Reading a minibinder interface on a SPOR domain

The target is a SPOR domain-containing protein from Xanthomonadaceae, and the binder is an 87-residue miniprotein.

Target sequence: MAAAPKTSPTVPTPAPVPERCASLGPYPARADADAALARIRGQATRSSVREDKDAGVSTFRVMLPNVGDRAAAQALVKRIAAAGIGDYYVIAQGEDNSVALGQYQSRERAERRQASLVSAGFPAQLLPSGTGQSRWWIDVRSASAPTALQGAAGATRQRSLDCSALR

Starting binder: QWRRVIFERGGDRYVFEYRRARLDDDDDDDAFLLNLRAEPGGDVLEAFKISRENLRFALEDFRRQVVRATGTADTFDVDELAAIILR

Structure prediction before any mutation:
Amino acid sequence: MAAAPKTSPTVPTPAPVPERCASLGPYPARADADAALARIRGQATRSSVREDKDAGVSTFRVMLPNVGDRAAAQALVKRIAAAGIGDYYVIAQGEDNSVALGQYQSRERAERRQASLVSAGFPAQLLPSGTGQSRWWIDVRSASAPTALQGAAGATRQRSLDCSALR
Amino acid sequence: QWRRVIFERGGDRYVFEYRRARLDDDDDDDAFLLNLRAEPGGDVLEAFKISRENLRFALEDFRRQVVRATGTADTFDVDELAAIILR
Repeated sequence: MAAAPKTSPTVPTPAPVPERCASLGPYPARADADAALARIRGQATRSSVREDKDAGVSTFRVMLPNVGDRAAAQALVKRIAAAGIGDYYVIAQGEDNSVALGQYQSRERAERRQASLVSAGFPAQLLPSGTGQSRWWIDVRSASAPTALQGAAGATRQRSLDCSALR
Repeated sequence: QWRRVIFERGGDRYVFEYRRARLDDDDDDDAFLLNLRAEPGGDVLEAFKISRENLRFALEDFRRQVVRATGTADTFDVDELAAIILR
């Protein structure tokens, strides 16, 4: 019904700076990532804080932790050996010793070992083994260059991020 | 047949003794029996039965225990000792 306007003046939005998405971090705690995000929030059109729970996990250890003093650990090793089970050693930590029963890069392999040990009467635990705790990251969508955001956020690293991951 | 590697920790001498073994009755993979002694002819301080797959992890843990106990990194190189044992 209404007549179409002539052309809208194209205010040249100065050629829109393409937005890019990046992950900034890592941060040792959520509070550190939250503070860093606050520093850059005005430069981001989208942002979120993300936990990387697998940071620092490199292997999966099967073990009997906290079996007692050295004599208790050695007695346990004798029982394991008498059951015909190989692949064991004592991890001595003062008076609180453990028996290691395998270490694997695959969770599935470690789970099979654990199940076999449990079936034989040894209630072994499966523990992630690696260097660290969870790490935290900031995922951002912004027209600002990721390197500028990294500097402002105090992040030691930046990674390219697919913008679809930000909803 | 048992073989030996001697190393020093905190000025004391230690003897690693090792030989090949079967891991389990029904397993064809090599395993190793390892003994640590404070000196030749001394009592066995630690005894392990380790698969080829886990040998390096075991030696790494043992090296860390030695460093913790003595406060010195003057122990053994894990890769070098593993290569000797696997020879």

The site centres on the target's strand from Asp87 to Ile91, with Arg61, Gly102 and Gln103 on other strands and Arg70 on a helix. The binder meets it mainly with its fourth strand and first helix. Every structure and outcome here is computed, and none comes from a binding experiment. Each design is compared with the reference, the best design so far, and its substitutions are all in the binder.

1. Q: What comes of proline in place of Arg56 and tyrosine in place of Phe57? A: Predicted binding is about the same. Helix position 56 has no steady contact either way. Tyr57 keeps phenylalanine's packing on the target's Gln103 but leaves Thr59. The pose shifts, and the binder's Gln65 loses its backbone hydrogen bond to the target's Ala92. The starting design remains the reference.

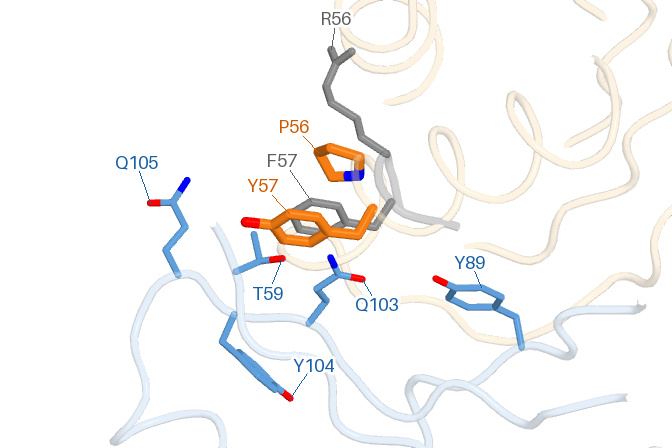
Tyr57 and Pro56 near the target's Thr59 and Gln103, with old side chains gray, new ones orange and target residues blue. These views use one predicted model apiece and draw its polar contacts as dashes; the text goes by what most predictions agree on, which may be fewer bonds.

2. Q: How about proline in place of Asp24, glycine in place of Lys49 and glutamate in place of Gln65? A: The modelled interface deteriorates sharply, leaving no reliable pose. The original residues hydrogen-bond to the target's backbone: Asp24 at Gly86, Lys49 at Asp87 and Tyr88, and Gln65 at Ala92. Flexible glycine may loosen the strand pairing, but the substitutions cannot be separated.

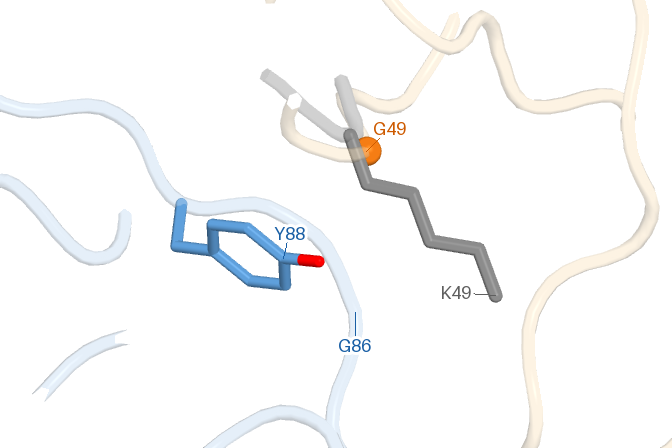
Glycine in place of Lys49, overlaid on the earlier pose beside the target's Gly86 and Tyr88.

3. Q: What follows from aspartate in place of Glu46 and methionine in place of Gln65? A: The design holds level in silico. The shorter Asp46 loses the salt bridge to the target's Arg70 and only grazes Gln74. Met65 still rests against the target's Ala92, without the hydrogen bond. Neither polar link seems essential here, though new packing between the binder's Phe48 and the target's Val90 may compensate.

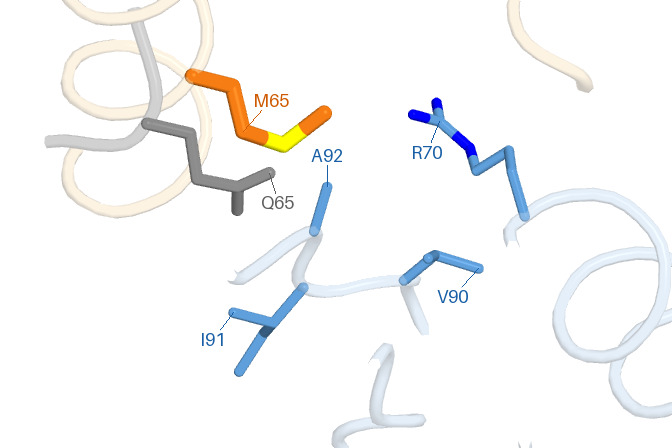
Methionine in place of Gln65, with the target's Arg70, Ile91 and Ala92.

4. Q: What about arginine in place of Asp24 and asparagine in place of Phe57? A: Expected affinity hardly moves. Loop residue 24 gives up its hydrogen bond to the target's Gly86, while Asn57 reaches the target's Gln103 but not Thr59. An aromatic ring at 57 appears optional.

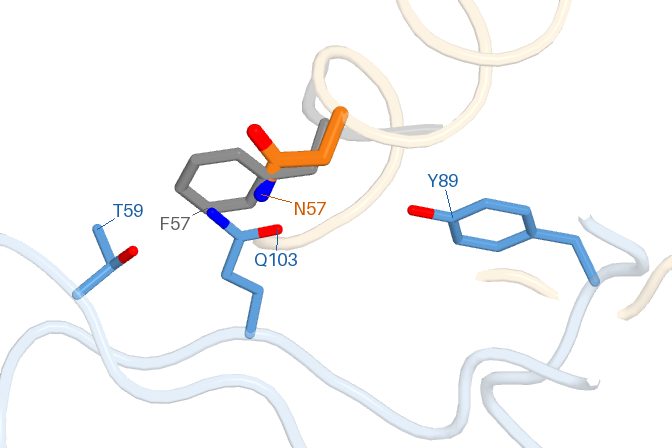
Asparagine in place of Phe57, with the target's Thr59, Tyr89 and Gln103.

5. Q: What happens with isoleucine in place of Phe48 and asparagine in place of Ser51? A: Predicted binding is much weaker. On the binder's strand, Ile48 leans on the target's Tyr88, whereas phenylalanine lay against Tyr89. Asn51 preserves serine's bonds to the target's Asp87, but links to its Arg70, Tyr104 and Ala92 are lost elsewhere. A flat ring may suit Tyr89 better, although Asn51 could share the blame.

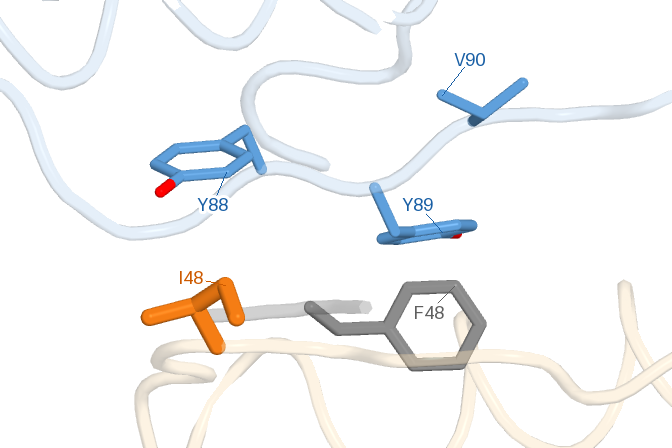
Isoleucine in place of Phe48, beside the target's Tyr88, Tyr89 and Val90.

6. Q: How does the helix take methionine in place of Asn54 and glutamate in place of Asp61? A: The modelled interaction gets weaker. Met54 packs more widely but cannot make asparagine's hydrogen bonds to the target's Asp87 and Gln103. Glu61 gains a bond to the backbone of the target's Ala92, while losing the salt bridge to its Arg61 and the hydrogen bond to Tyr89. Extra packing seems a poor trade for these polar contacts.

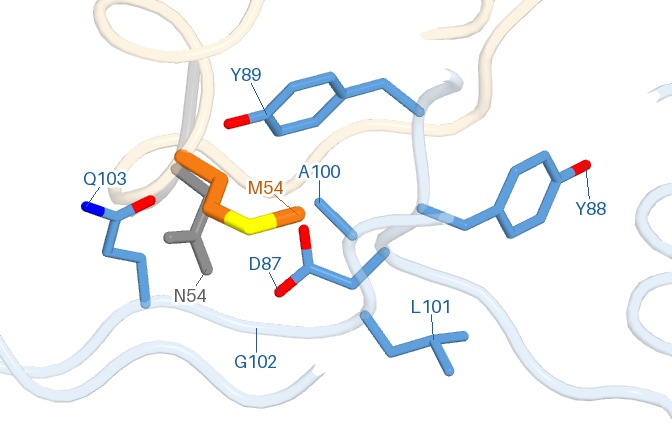
Methionine in place of Asn54, with the target's Asp87, Tyr89, Leu101, Gly102 and Gln103.

7. Q: What of isoleucine in place of Leu45, arginine in place of Ser51 and arginine in place of Gln65? A: Together they are expected to reduce affinity greatly. Arg51 gains a salt bridge to the target's Asp87, but Ile45 loses a backbone hydrogen bond to the target's Arg70. Arg65 drops its bond to the target's Ala92 and brings positive charge close to that same Arg70, so repulsion may contribute.

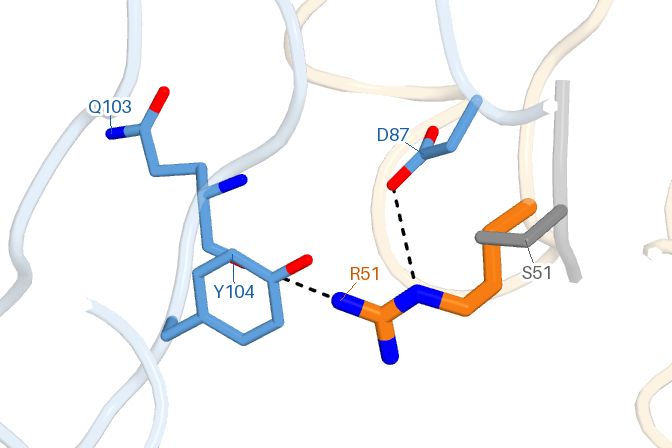
Arginine in place of Ser51, with the target's Asp87, Gln103 and Tyr104.

8. Q: What results from tyrosine in place of Phe57, arginine in place of Glu80 and tyrosine in place of Leu86? A: The modelled interaction is essentially unchanged. Tyr57 lies against the target's Thr59 and Gln103, as phenylalanine does. Positions 80 and 86, on the binder's second helix, make no lasting contact before or after. The starting design is still the reference.

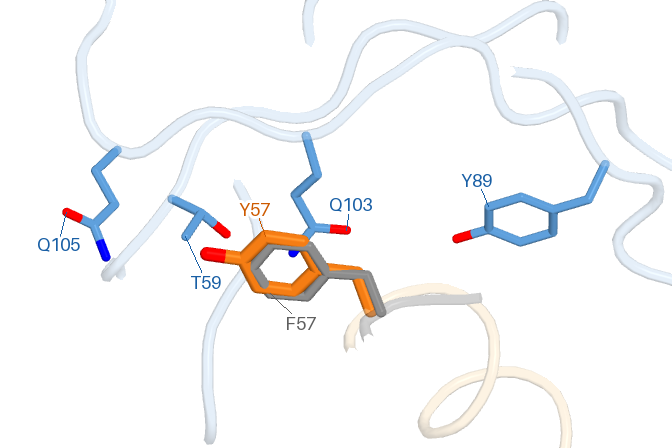
Tyrosine in place of Phe57, with the target's Thr59, Gln103 and Gln105.

9. Q: How do isoleucine in place of Leu45 and methionine in place of Phe57 fare? A: The pair underperforms in silico. Ile45 retains the backbone bonds to the target's Arg70 and Gln74. Met57 touches the target's Gln103 and loses Thr59, but so does Asn57 in design 4, without penalty. The contacts leave this result unexplained.

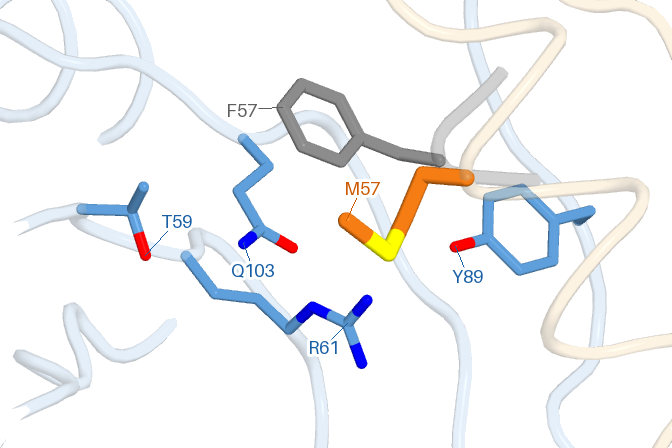
Methionine in place of Phe57, with the target's Thr59, Arg61 and Gln103.

10. Q: What about arginine in place of Lys49, proline in place of Ala58 and glycine in place of Asp61? A: Predicted binding is far weaker, and no trustworthy pose emerges. In the reference, Lys49 pairs with the target's strand, Ala58 and Asp61 sit against its Tyr89, and Asp61 forms a salt bridge with its Arg61. Proline and glycine both tend to destabilize helices, and glycine also removes the charge, so this binding face is plausibly disrupted.

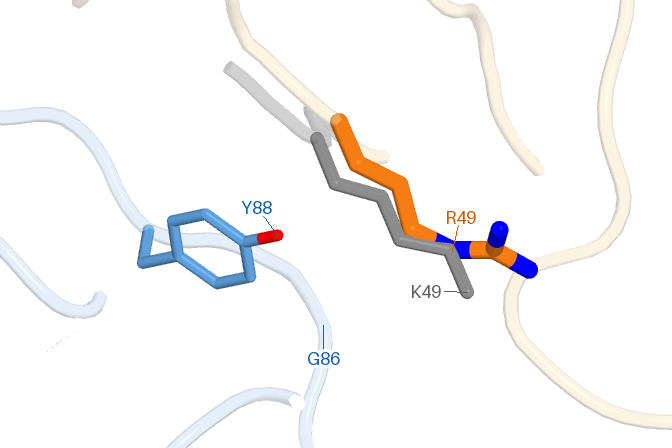
Arginine in place of Lys49, with the target's Gly86 and Tyr88.

11. Q: What comes of histidine in place of Phe48, tyrosine in place of Phe57 and arginine in place of Glu80? A: The modelled interface improves. His48 keeps a ring against the target's Tyr89 and adds packing on Val90 and a hydrogen bond to its backbone. Tyr57 keeps the old contacts, and Arg80 has no steady partner. Both also appear in the neutral design 8, which points to histidine, although that design carries Tyr86 too. All three substitutions enter the new reference.

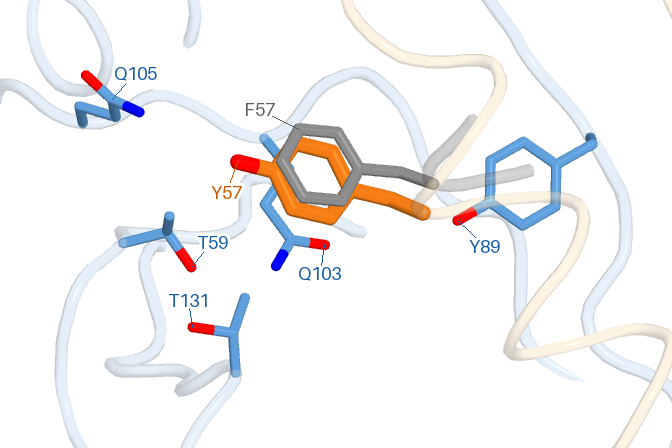
Tyrosine in place of Phe57, shown with the target's Thr59, Tyr89 and Gln103.

12. Q: What happens with valine in place of Ile50, alanine in place of Thr75 and leucine in place of Phe76? A: The modelled interaction gets weaker. Val50 still packs against the target's Tyr89, and loop positions 75 and 76 have no steady contact in either form. The contacts offer no clear cause, though smaller side chains might loosen the interface or the binder's own fold.

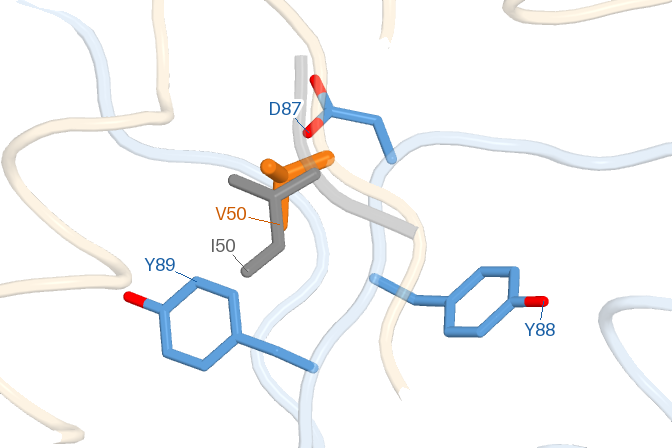
Valine in place of Ile50, beside the target's Asp87, Tyr88 and Tyr89.

13. Q: How about glutamine in place of Asn54 and tryptophan in place of Phe62? A: This pair is expected to enhance affinity. Gln54 loses the hydrogen bond to the target's Asp87 but, unlike methionine, keeps the one to Gln103's backbone. Trp62 packs against the target's Tyr89 as phenylalanine did, and its ring NH allows a new bond to Val90's backbone. The binder's Asp24 meanwhile releases the target's Gly86. Tryptophan's bond is an appealing explanation, but neither substitution is tested alone. Both join the reference.

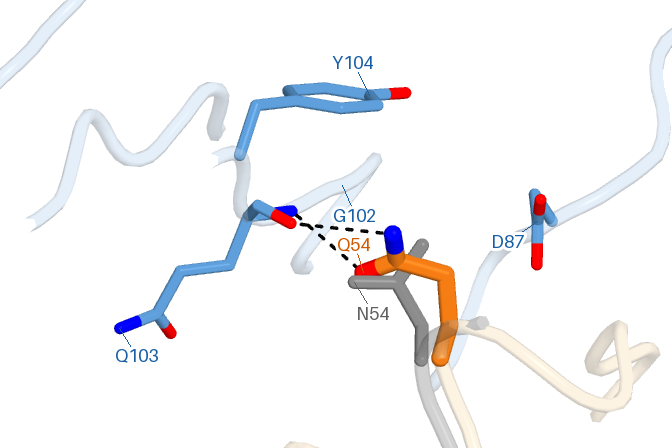
Glutamine in place of Asn54, with the target's Asp87, Gly102 and Gln103.

14. Q: What follows from proline in place of Asp24, glycine in place of Lys49 and leucine in place of Ala58? A: Predicted binding is weaker. Gly49 still pairs with the target's Asp87 but loses both backbone pairing and packing with Tyr88, suggesting a frayed strand. Leu58 stays against the target's Tyr89. Position 24 has no steady contact either way, yet its neighbour Leu23 leaves the target's Gly86. The salt bridge to the target's Arg70 also goes.

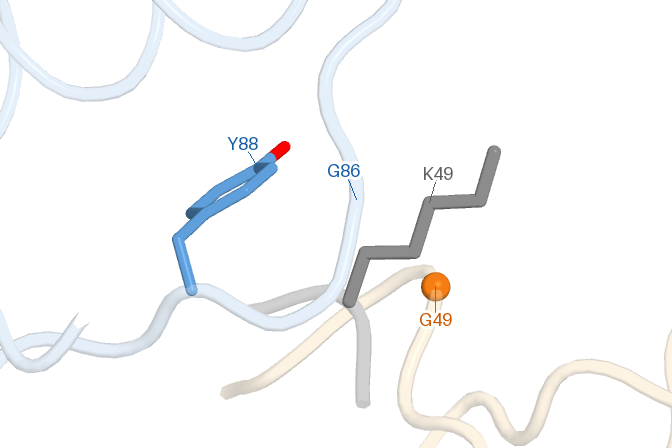
Glycine in place of Lys49, next to the target's Gly86 and Tyr88.

15. Q: What of isoleucine in place of Leu45, threonine in place of Glu46 and leucine in place of Ala58? A: The design underperforms badly in silico. Positions 45 and 46 both lose the target's Arg70, which forms a salt bridge with the binder's Asp43 instead. Leu58 still meets the target's Tyr89, but the binder's His48 moves from Tyr89 to Tyr88 and loses its Val90 hydrogen bond. The strand seems to have slipped.

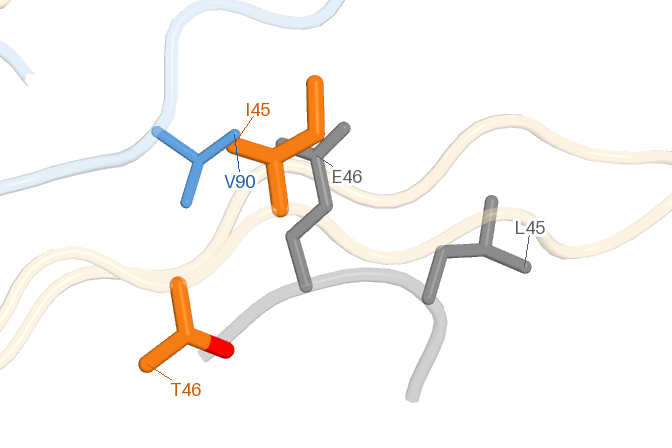
Threonine in place of Glu46 and isoleucine in place of Leu45 near the target's Val90, with the old binder overlaid on the new pose.

16. Q: What results from proline in place of Asp24, proline in place of Arg56 and tyrosine in place of Leu86? A: The modelled interface deteriorates markedly. None of these positions holds a steady contact before or after, yet the binder's Leu23 leaves the target's Gly86 and His48 loses its bond to the target's Val90. The prolines may act indirectly through the backbone, although Pro56 is tolerated in design 1, as is Tyr86 in design 8.

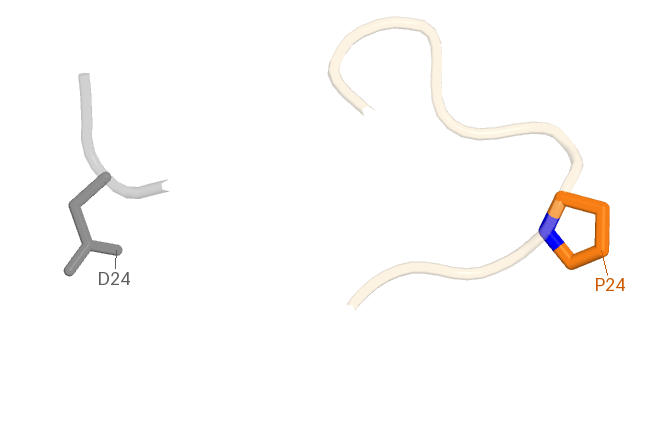
Proline in place of Asp24, with the old binder overlaid on the new pose and no target residue near enough to draw.

Design 13 is the best overall, carrying His48, Gln54, Tyr57, Trp62 and Arg80. Its modelled interface is confident, and its predicted binding is much stronger than the starting design's.

Final binder: QWRRVIFERGGDRYVFEYRRARLDDDDDDDAFLLNLRAEPGGDVLEAHKISREQLRYALEDWRRQVVRATGTADTFDVDRLAAIILR

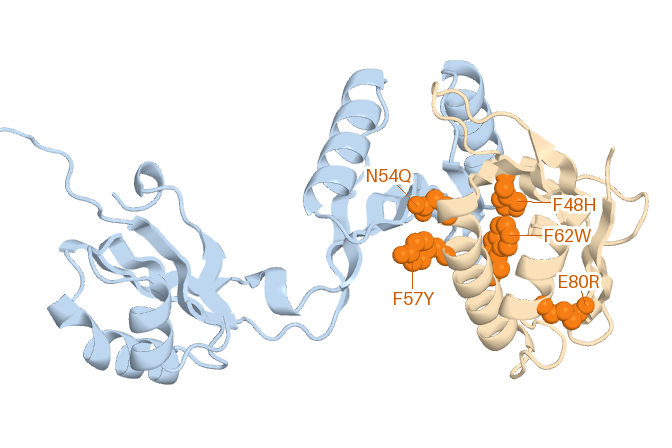
The final complex, with the target pale blue, the binder pale orange and the side chains that differ from the start as orange spheres.

So what does this target want? The predictions favor a binder strand paired through Lys49 with the target's Asp87 and Tyr88, with Ser51 bonding to Asp87. They favor surrounding the target's Tyr89 with His48, Ile50, Ala58 and Trp62, where the rings at 48 and 62 also hydrogen-bond to the target's Val90 backbone. Along the helix, they favor an amide at 54 for the target's Gln103 and aspartate at 61 for its Arg61 and Tyr89, while position 57 is more forgiving.

The predictions disfavor proline at 24, isoleucine at 45, glycine at 49, larger residues at 51, leucine or proline at 58, and positive charge at 65 near the target's Arg70. Each of these appears only alongside other substitutions, so the warnings remain inferences.